A binder for this site on a TetR/AcrR family transcriptional regulator from Leptospiraceae had to cover a chemically uneven surface. Its helices presented glycines, with no side chain to grip, among leucines and aromatic rings, with acidic and basic groups close by. The problem was to bury the nonpolar surface without stranding a charge. All structures, and all gains, losses and ties reported here, were computational estimates rather than measurements.

Target sequence: MPAKKKSRKKEENSPVRGRPRTQDYEESILKATFELLASKGFYGFSIDDIVEKTGVARTTIYRRWPSKATLAMNTILTLISPYLDFPEGLSLEEGMIKQMKGLAGIFQGDYGKVISSVIGAAQDDAELAKAIKDDYLRPRRKIAVEYIKQGKHTGEFPDVSDSEVEGFIDLLYGGLYFRLLLKHKKPGLDGLETWIRQVFQTIRKK

Starting binder, a 73-residue minibinder with two helices: SSSSSSSSSARARARFRRALRRLIREMWRLFFEAARELRRHRGSPDLPPIEDRLAREWDALQRRILRLLARRN

Predicted complex (target, then binder):
């Protein structure tokens, strides 16, 4: 099925390739991984199941994702990445509310079940725990810190020390992540916006 | 000195930051307790609801955090 075009022809000006682009393999592998995570859980499938679903060779998969843990984490990151950016054109408070409500929305369906099951598996799997920390938590915390610091420079949050920024980020996102794990008591948006606004009122105090 | 208005304000803010860190540690402790409960299902996608006790503890912690935030100088 590969062997096509892209280039088809371009043979004259495309000197080398005959194999599919990396993005084609990546998307099919990540989709298969999500489906297996959703149906069988992290411990319920192997890389061989992905080979069977996609036709992609095991060595090709391992070249990009050295372990099932990194593949699972990258699968989750790809699914949630459209919801991680802060919108432009809003105050920092309104931008964060909008971004966090988007994340809360995806946590309530199959994405949330998969994410919760992976967090649970990470309690017994050090490689998975490291992937969550290194590939999601640390980068996202860095981005959120920069977002709040932007508000200090623009005057939206004039009286926030650097030591307080980390704590406020923990309050904002800890509430969101805890609602993910509670898994359905009710749609996770009840009280989330109120919580965020109350934290931001504290950040704005001089 | 220590009784000046700005010195008193600095001490109040230091107490706030220490109390905030303690409540954030409690928040993360609850988070990992919930995550350990999910572990008992070995990452299965058919996870049962988390115990009502953890939800009630989270609600109580949120109220304590909001009371602390209201006292920030």
């Amino acid at each position: 099925m590969p062997a096509k075009k892209k280039s088809r022809k371009k043979e004259e000006n495309s000197p080398v390739r005959g194999r599919p682009r990396t993005q084609d393999y990546e998307e099919s592998i990540l989709k298969a991984t999500f489906e297996l995570l959703a149906s069988k859980g992290f411990y319920g499938f192997s890389i061989d199941d992905i080979v069977e679903k996609t036709g992609v060779a095991r060595t090709t998969i391992y070249r990009r994702w050295p372990s099932k843990a990194t593949l699972a984490m990258n699968t989750i990151l790809t699914l949630i990445s459209p919801y991680l950016d802060f919108p432009e054109g809003l105050s920092l408070e309104e931008g964060m509310i909008k971004q966090m409500k988007g994340l809360a929305g995806i946590f309530q369906g199959d994405y949330g079940k998969v994410i919760s099951s992976v967090i649970g598996a990470a309690q017994d799997d050090a490689e998975l725990a490291k992937a969550i920390k290194d590939d999601y938590l640390r980068p996202r915390r860095k981005i959120a810190v920069e977002y709040i610091k932007q508000g200090k420079h623009t005057g939206e949050f004039p009286d926030v020390s650097d030591s307080e920024v980390e704590g406020f980020i923990d309050l904002l996102y800890g509430g969101l992540y805890f609602r993910l794990l509670l898994k359905h008591k009710k749609p996770g948006l009840d009280g989330l916006e109120t919580w965020i606004r109350q934290v931001f009122q504290t950040i704005r105090k001089k | 000195s220590s009784s000046s208005s700005s010195s008193s304000s600095a001490r109040a803010r230091a107490r706030f930051r220490r109390a905030l860190r303690r409540l954030i540690r409690e928040m993360w402790r609850l988070f990992f307790e919930a995550a350990r409960e999910l572990r008992r299902h070995r990452g299965s996608p058919d996870l049962p609801p988390i115990e009502d006790r953890l939800a009630r503890e989270w609600d109580a912690l949120q109220r304590r955090i909001l009371r602390l935030l209201a006292r920030r100088n």

Each variant was made from the current lead, initially this starting design, and compared with it.

## Variant 1: position 70

After glycine was put in place of Ala70, in the binder's second helix, the predicted affinity was lower. Alanine had grazed the target's Lys205, and glycine only brushed Thr202. Elsewhere, the binder's Arg13 lost its salt bridge to target Glu164. Since glycine favors a helix less than alanine does, the cost may have come from a looser backbone.

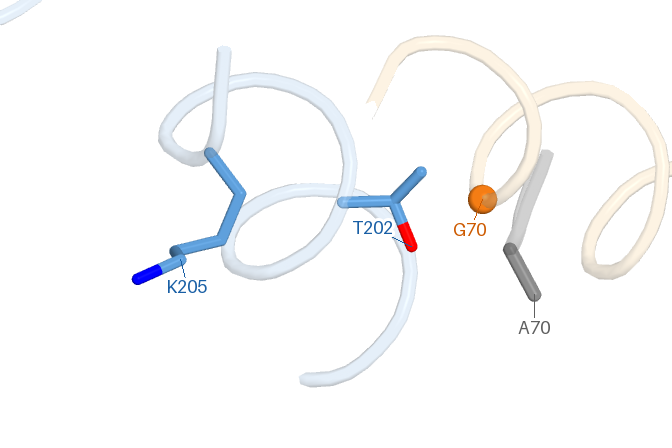
Glycine in place of Ala70 near target Thr202 and Lys205, with the old side chain gray, the new orange and target residues blue. Here and below, any dashes link polar atoms that lie close in one sampled model; the description keeps to bonds found in a majority of the models.

## Variant 2: positions 35 and 50

Introducing aspartate in place of Ala35 and lysine in place of Ile50 sharply lowered the computed affinity. In the first helix, aspartate kept alanine's contact with target Gln123, added a hydrogen bond to it and reached Leu181. In the second, isoleucine had rested on target Leu182, whereas lysine found no lasting partner. Either a charge against leucine or the lost hydrophobic contact could have outweighed the new bond.

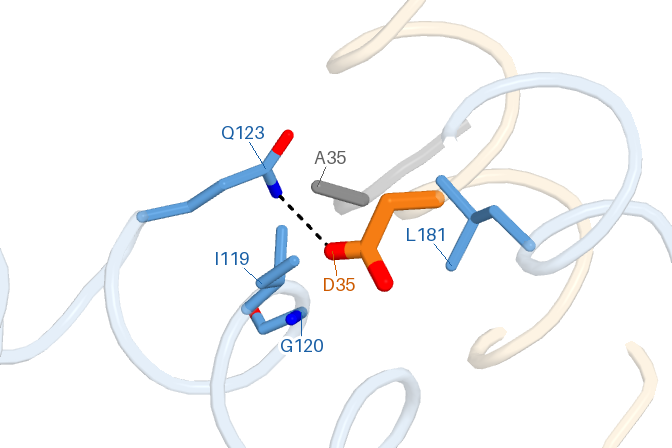
Aspartate in place of Ala35, with target Ile119, Gly120, Gln123 and Leu181.

## Variant 3: positions 13 and 36

With methionines in place of Arg13 and Arg36, both in the first helix, modelled affinity decreased relative to the current lead. Arg13 had formed salt bridges with the target's Asp159 and Glu164 and a hydrogen bond to the Asp159 backbone; methionine merely skimmed Glu164. Met36 sat more closely against target Gln123 than arginine had. Leaving the acidic pair without this positive partner was the likelier cost.

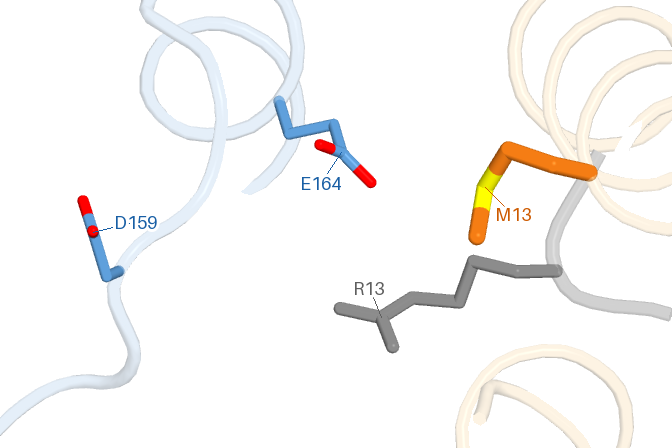
Methionine in place of Arg13, beside target Asp159 and Glu164.

## Variant 4: positions 42 and 45

With leucine in place of Arg42 and tryptophan in place of Pro45, predicted engagement with the target faded. Both lay in the loop between the binder's helices and had made only glancing contacts. Leucine settled against target Ser117, Gly120 and Ala121, while tryptophan found no steady partner. However, the binder's Leu20 and Ile24 lost contact with target Leu171, and Arg13 lost its bridge to Glu164. A peripheral gain apparently did not repay these losses.

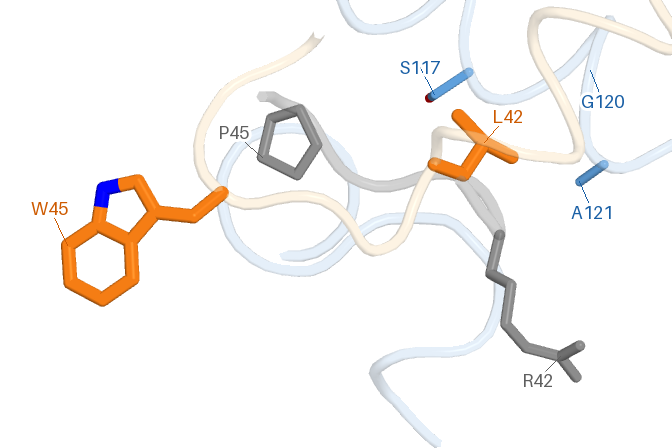
Leucine and tryptophan in place of Arg42 and Pro45 near target Ser117, Gly120 and Ala121, with the old binder overlaid on the new pose.

## Variant 5: position 17

The variant with leucine in place of Arg17 was predicted to bind more strongly. This first-helix arginine had lain against target Glu164 without forming a salt bridge. Leucine covered both Ser163 and Glu164, and the binder's Arg13 also drew against Glu164, although Met27 and Trp28 left target Asp170. An uncharged, helix-favoring side chain may have suited a position that was using its bulk more than its charge. This variant became the current lead.

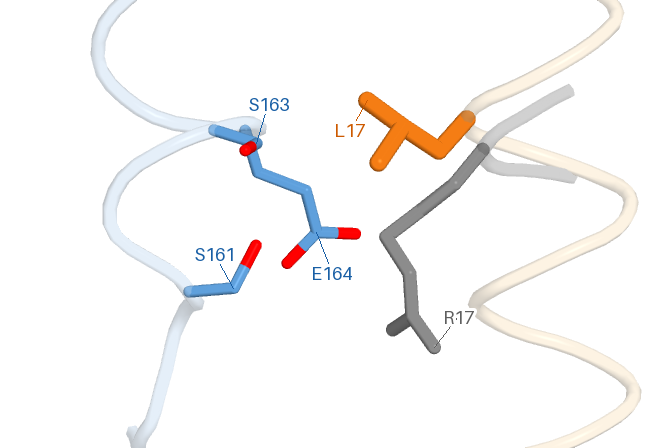
Leucine in place of Arg17, with target Ser161, Ser163 and Glu164.

## Variant 6: positions 45 and 51

Introducing alanine in place of Pro45 and arginine in place of Glu51 was expected to leave binding essentially intact. The loop gave up proline's contact with target Lys113. In the second helix, glutamate had no steady partner in this lead, and arginine only grazed target Leu182. Little was exchanged, and neither change was retained.

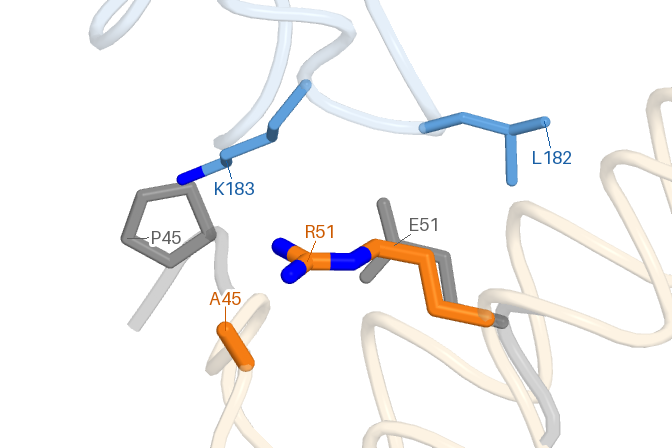
Alanine and arginine in place of Pro45 and Glu51 near target Leu182 and Lys183, with the old binder overlaid on the new pose.

## Variant 7: position 69

After tyrosine was put in place of Leu69, late in the second helix, predicted affinity was about the same. Leucine had nestled among target Leu171, Val199 and Thr202. Tyrosine kept Leu171, reached Glu164, Gly167 and Ile203, and hydrogen-bonded to the backbone of Glu164 and Phe168. The binder shifted, however, and its Phe16 left target Phe168. Gains and losses seemed to cancel, and leucine stayed.

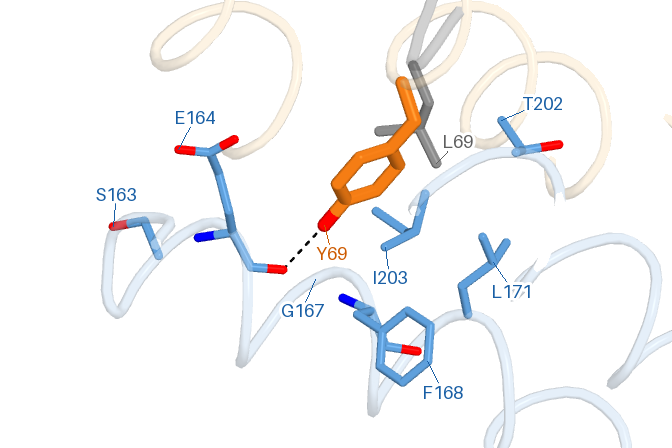
Tyrosine in place of Leu69 among target Ser163, Glu164, Gly167, Phe168, Leu171, Thr202 and Ile203, with the old binder overlaid on the new pose.

## Variant 8: position 73

Introducing aspartate in place of Asn73, the binder's last residue, kept computed affinity roughly level. Asparagine had rested on target Lys205 with a backbone hydrogen bond; aspartate only brushed Lys206. Despite the neighboring lysines, no salt bridge formed, perhaps because chain ends are mobile and well hydrated. The change was not kept.

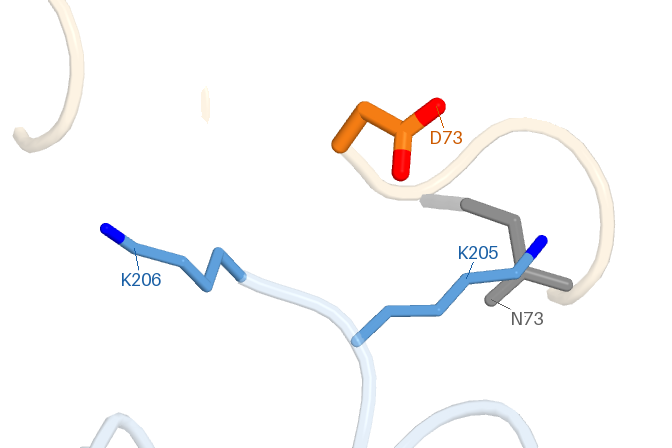
Aspartate in place of Asn73, beside target Lys205 and Lys206.

## Variant 9: positions 35 and 69

With phenylalanine in place of Ala35 and arginine in place of Leu69, predicted affinity fell far below that of the current lead. The complex could not be modelled with confidence, so no new contacts could be assigned. A large ring may have crowded alanine's spot beside target Gln123, or a charge may have been unwelcome in the hollow of Leu171, Val199 and Thr202.

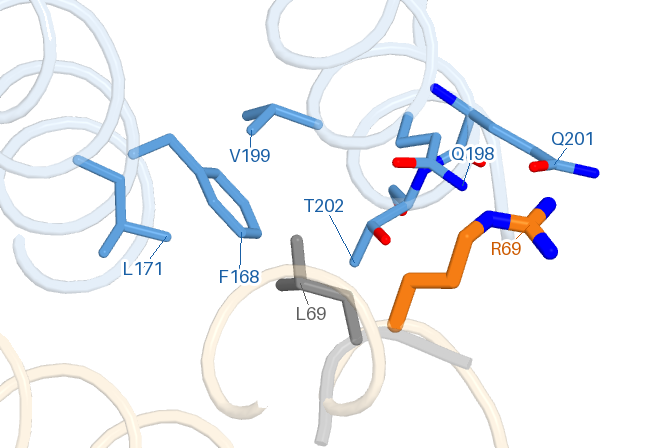
Arginine in place of Leu69 near target Phe168, Leu171, Gln198, Val199, Gln201 and Thr202, with the variant overlaid on the earlier design's pose.

## Variant 10: positions 9 and 16

With arginine in place of Ser9 and tryptophan in place of Phe16, both in the first helix, modelled engagement intensified. Serine had no steady contact, and arginine just reached target Lys206. Tryptophan preserved phenylalanine's contact with target Phe168 and extended over Glu164. Farther along, the binder's Met27, Trp28 and Phe32 gained contacts with target Phe178, Gly174 and Ile119, respectively. The broader ring offered a plausible explanation, but it was not tested alone. Both changes entered the current lead.

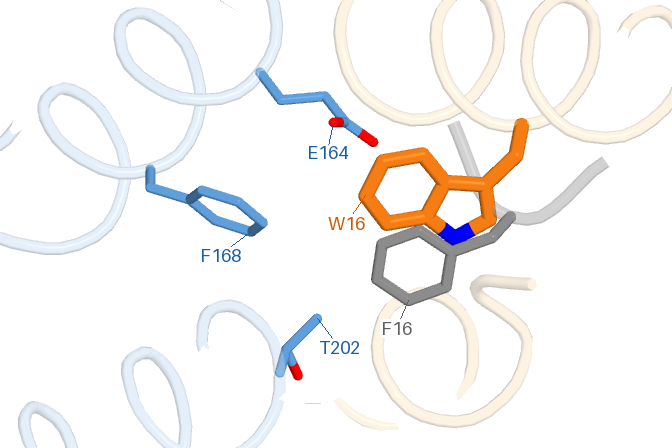
Tryptophan in place of Phe16, with target Glu164, Phe168 and Thr202.

## Variant 11: positions 32 and 66

The variant with tyrosine in place of Phe32 and serine in place of Leu66 was predicted to bind less strongly. In the first helix, phenylalanine had touched target Ile119 and Gln123, with a backbone hydrogen bond to the latter; tyrosine barely reached Gln123. In the second, serine traded leucine's packing against target Trp195 and Gln198 for hydrogen bonds to Gln198. Such bonds compete with water and probably did not replace the lost nonpolar cover.

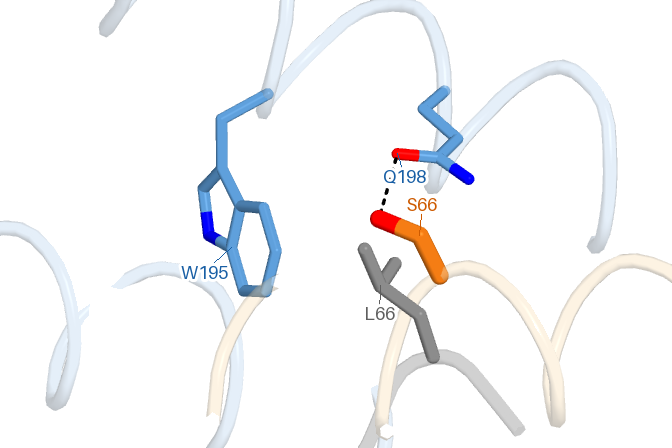
Serine in place of Leu66, beside target Trp195 and Gln198.

## Variant 12: positions 51 and 62

Introducing asparagine in place of Glu51 and aspartate in place of Gln62 was expected to lower binding. In this lead, these second-helix residues hydrogen-bonded to target His184 and Arg179, respectively. Both bonds disappeared, although Asp62 still lay against target Trp195. The shorter side chains may have lacked the reach, and both are also poorer helix formers.

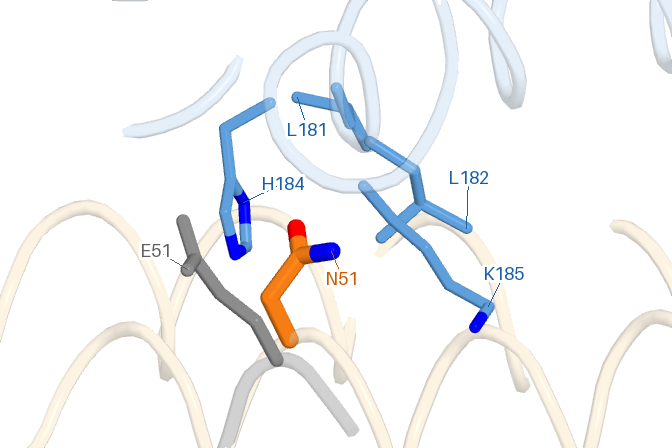
Asparagine in place of Glu51, with target Leu181, Leu182, His184 and Lys185.

## Variant 13: positions 13 and 69

After tyrosine was put in place of Arg13 and isoleucine in place of Leu69, predicted affinity was lower. Tyrosine hydrogen-bonded to target Ser161 and Glu164 but could not reproduce arginine's salt bridges. Isoleucine touched target Thr202 and Ile203 while giving up Leu171 and Val199, and the binder's Leu20 also left Leu171. The lost charge echoed the methionine variant, though the altered branching at position 69 may have contributed.

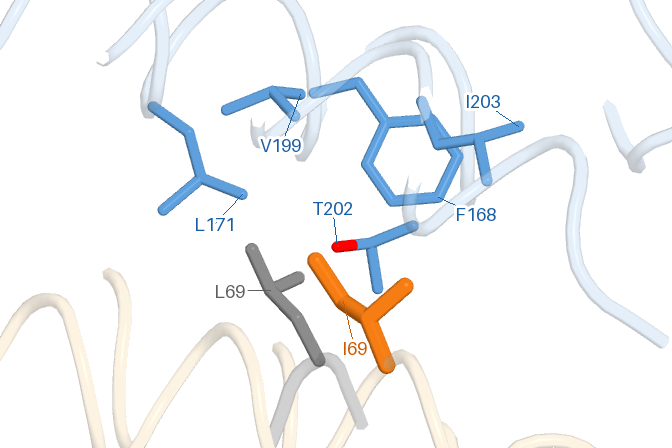
Isoleucine in place of Leu69, with target Phe168, Leu171, Val199, Thr202 and Ile203.

## Variant 14: positions 27 and 33

Introducing glutamate in place of Met27 and glutamine in place of Glu33, both in the first helix, lowered the computed affinity. Methionine had spanned target Leu171, Gly174 and Phe178; glutamate retained only Gly174. Position 33 lost just a faint contact with target Gln123. The likelier penalty was a carboxylate on a nonpolar surface, near the target's own Asp170.

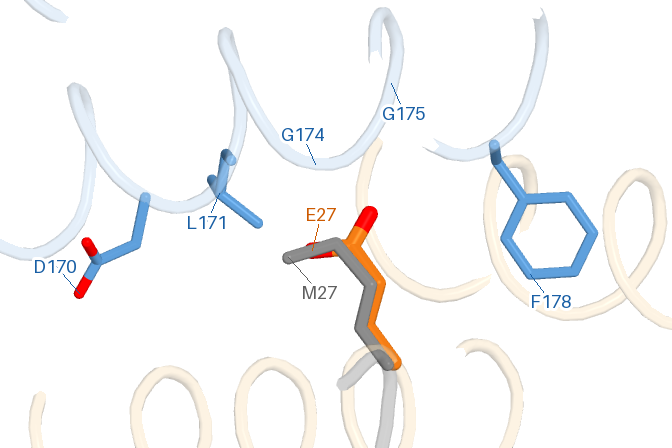
Glutamate in place of Met27, with target Asp170, Leu171, Gly174, Gly175 and Phe178.

## Variant 15: positions 39 and 54

With asparagine in place of Arg39 and valine in place of Leu54, predicted affinity increased relative to the current lead. In the first helix, asparagine stayed against target Gly120 but lost arginine's hydrogen bond to that backbone and its contact with Ala121. In the second, valine preserved leucine's contact with target Leu182. The local contacts did not explain the gain. The smaller side chains may have let the binder settle differently, since its Trp28 now hydrogen-bonded to target Asp170. Both changes were carried forward.

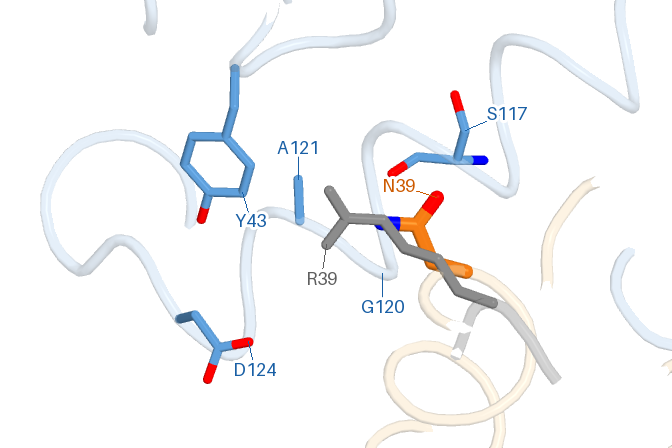
Asparagine in place of Arg39, with target Tyr43, Ser117, Gly120, Ala121 and Asp124.

## Variant 16: position 34

With lysine in place of Ala34, in the first helix, predicted engagement weakened. Either residue only grazed target Leu181, so the charge found no partner. The binder's Met27 and Trp28 lost their contacts with target Asp170, including the hydrogen bond, while Met27 regained Phe178 and Gln62 regained Arg179. The cost may have arisen indirectly from this rearrangement, and alanine stayed.

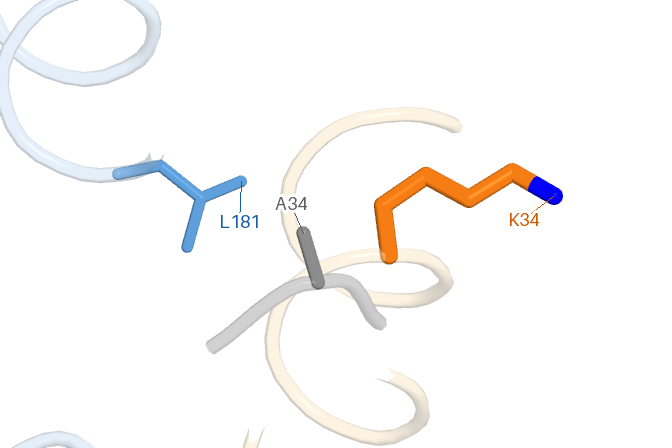
Lysine in place of Ala34, beside target Leu181.

## What the target asked of a binder

The best design was variant 15, predicted with a confident interface to bind far more strongly than the start. It carried Arg9, Trp16, Leu17, Asn39 and Val54.

Final sequence: SSSSSSSSRARARARWLRALRRLIREMWRLFFEAARELNRHRGSPDLPPIEDRVAREWDALQRRILRLLARRN

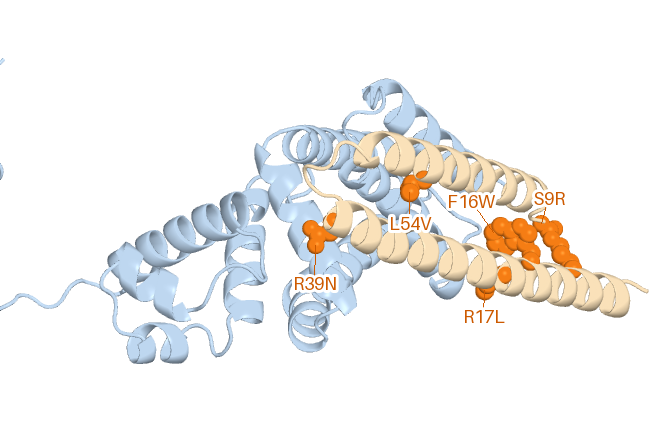
The final complex, with the target pale blue, the binder pale orange and side chains differing from the start as orange spheres.

The predictions favored a continuous nonpolar face along both binder helices. Leu20, Ile24, Ile65 and Leu69 surrounded target Leu171. Met27, Trp28 and Trp58 covered target Gly174, while Leu30, Phe31 and Trp58 met Phe178. The binder's Val54 rested on target Leu182, and its Leu66 on Trp195. Trp16 and Leu17 extended this face toward target Phe168, Glu164 and Ser163.

At the edges, the models favored polar groups with definite partners: binder Arg13 and Arg72 at the acidic patch of target Asp159 and Glu164, and Glu51 within reach of target His184. Small residues appeared preferable at binder positions 34 and 35, and the compact pair at 39 and 54 was favored.

The predictions argued against glycine at binder position 70, neutral replacements for Arg13, charges at positions 27, 50 or 69, and trading nonpolar cover for hydrogen bonds. Most of these warnings came from paired changes and so remained inferences about the individual residues.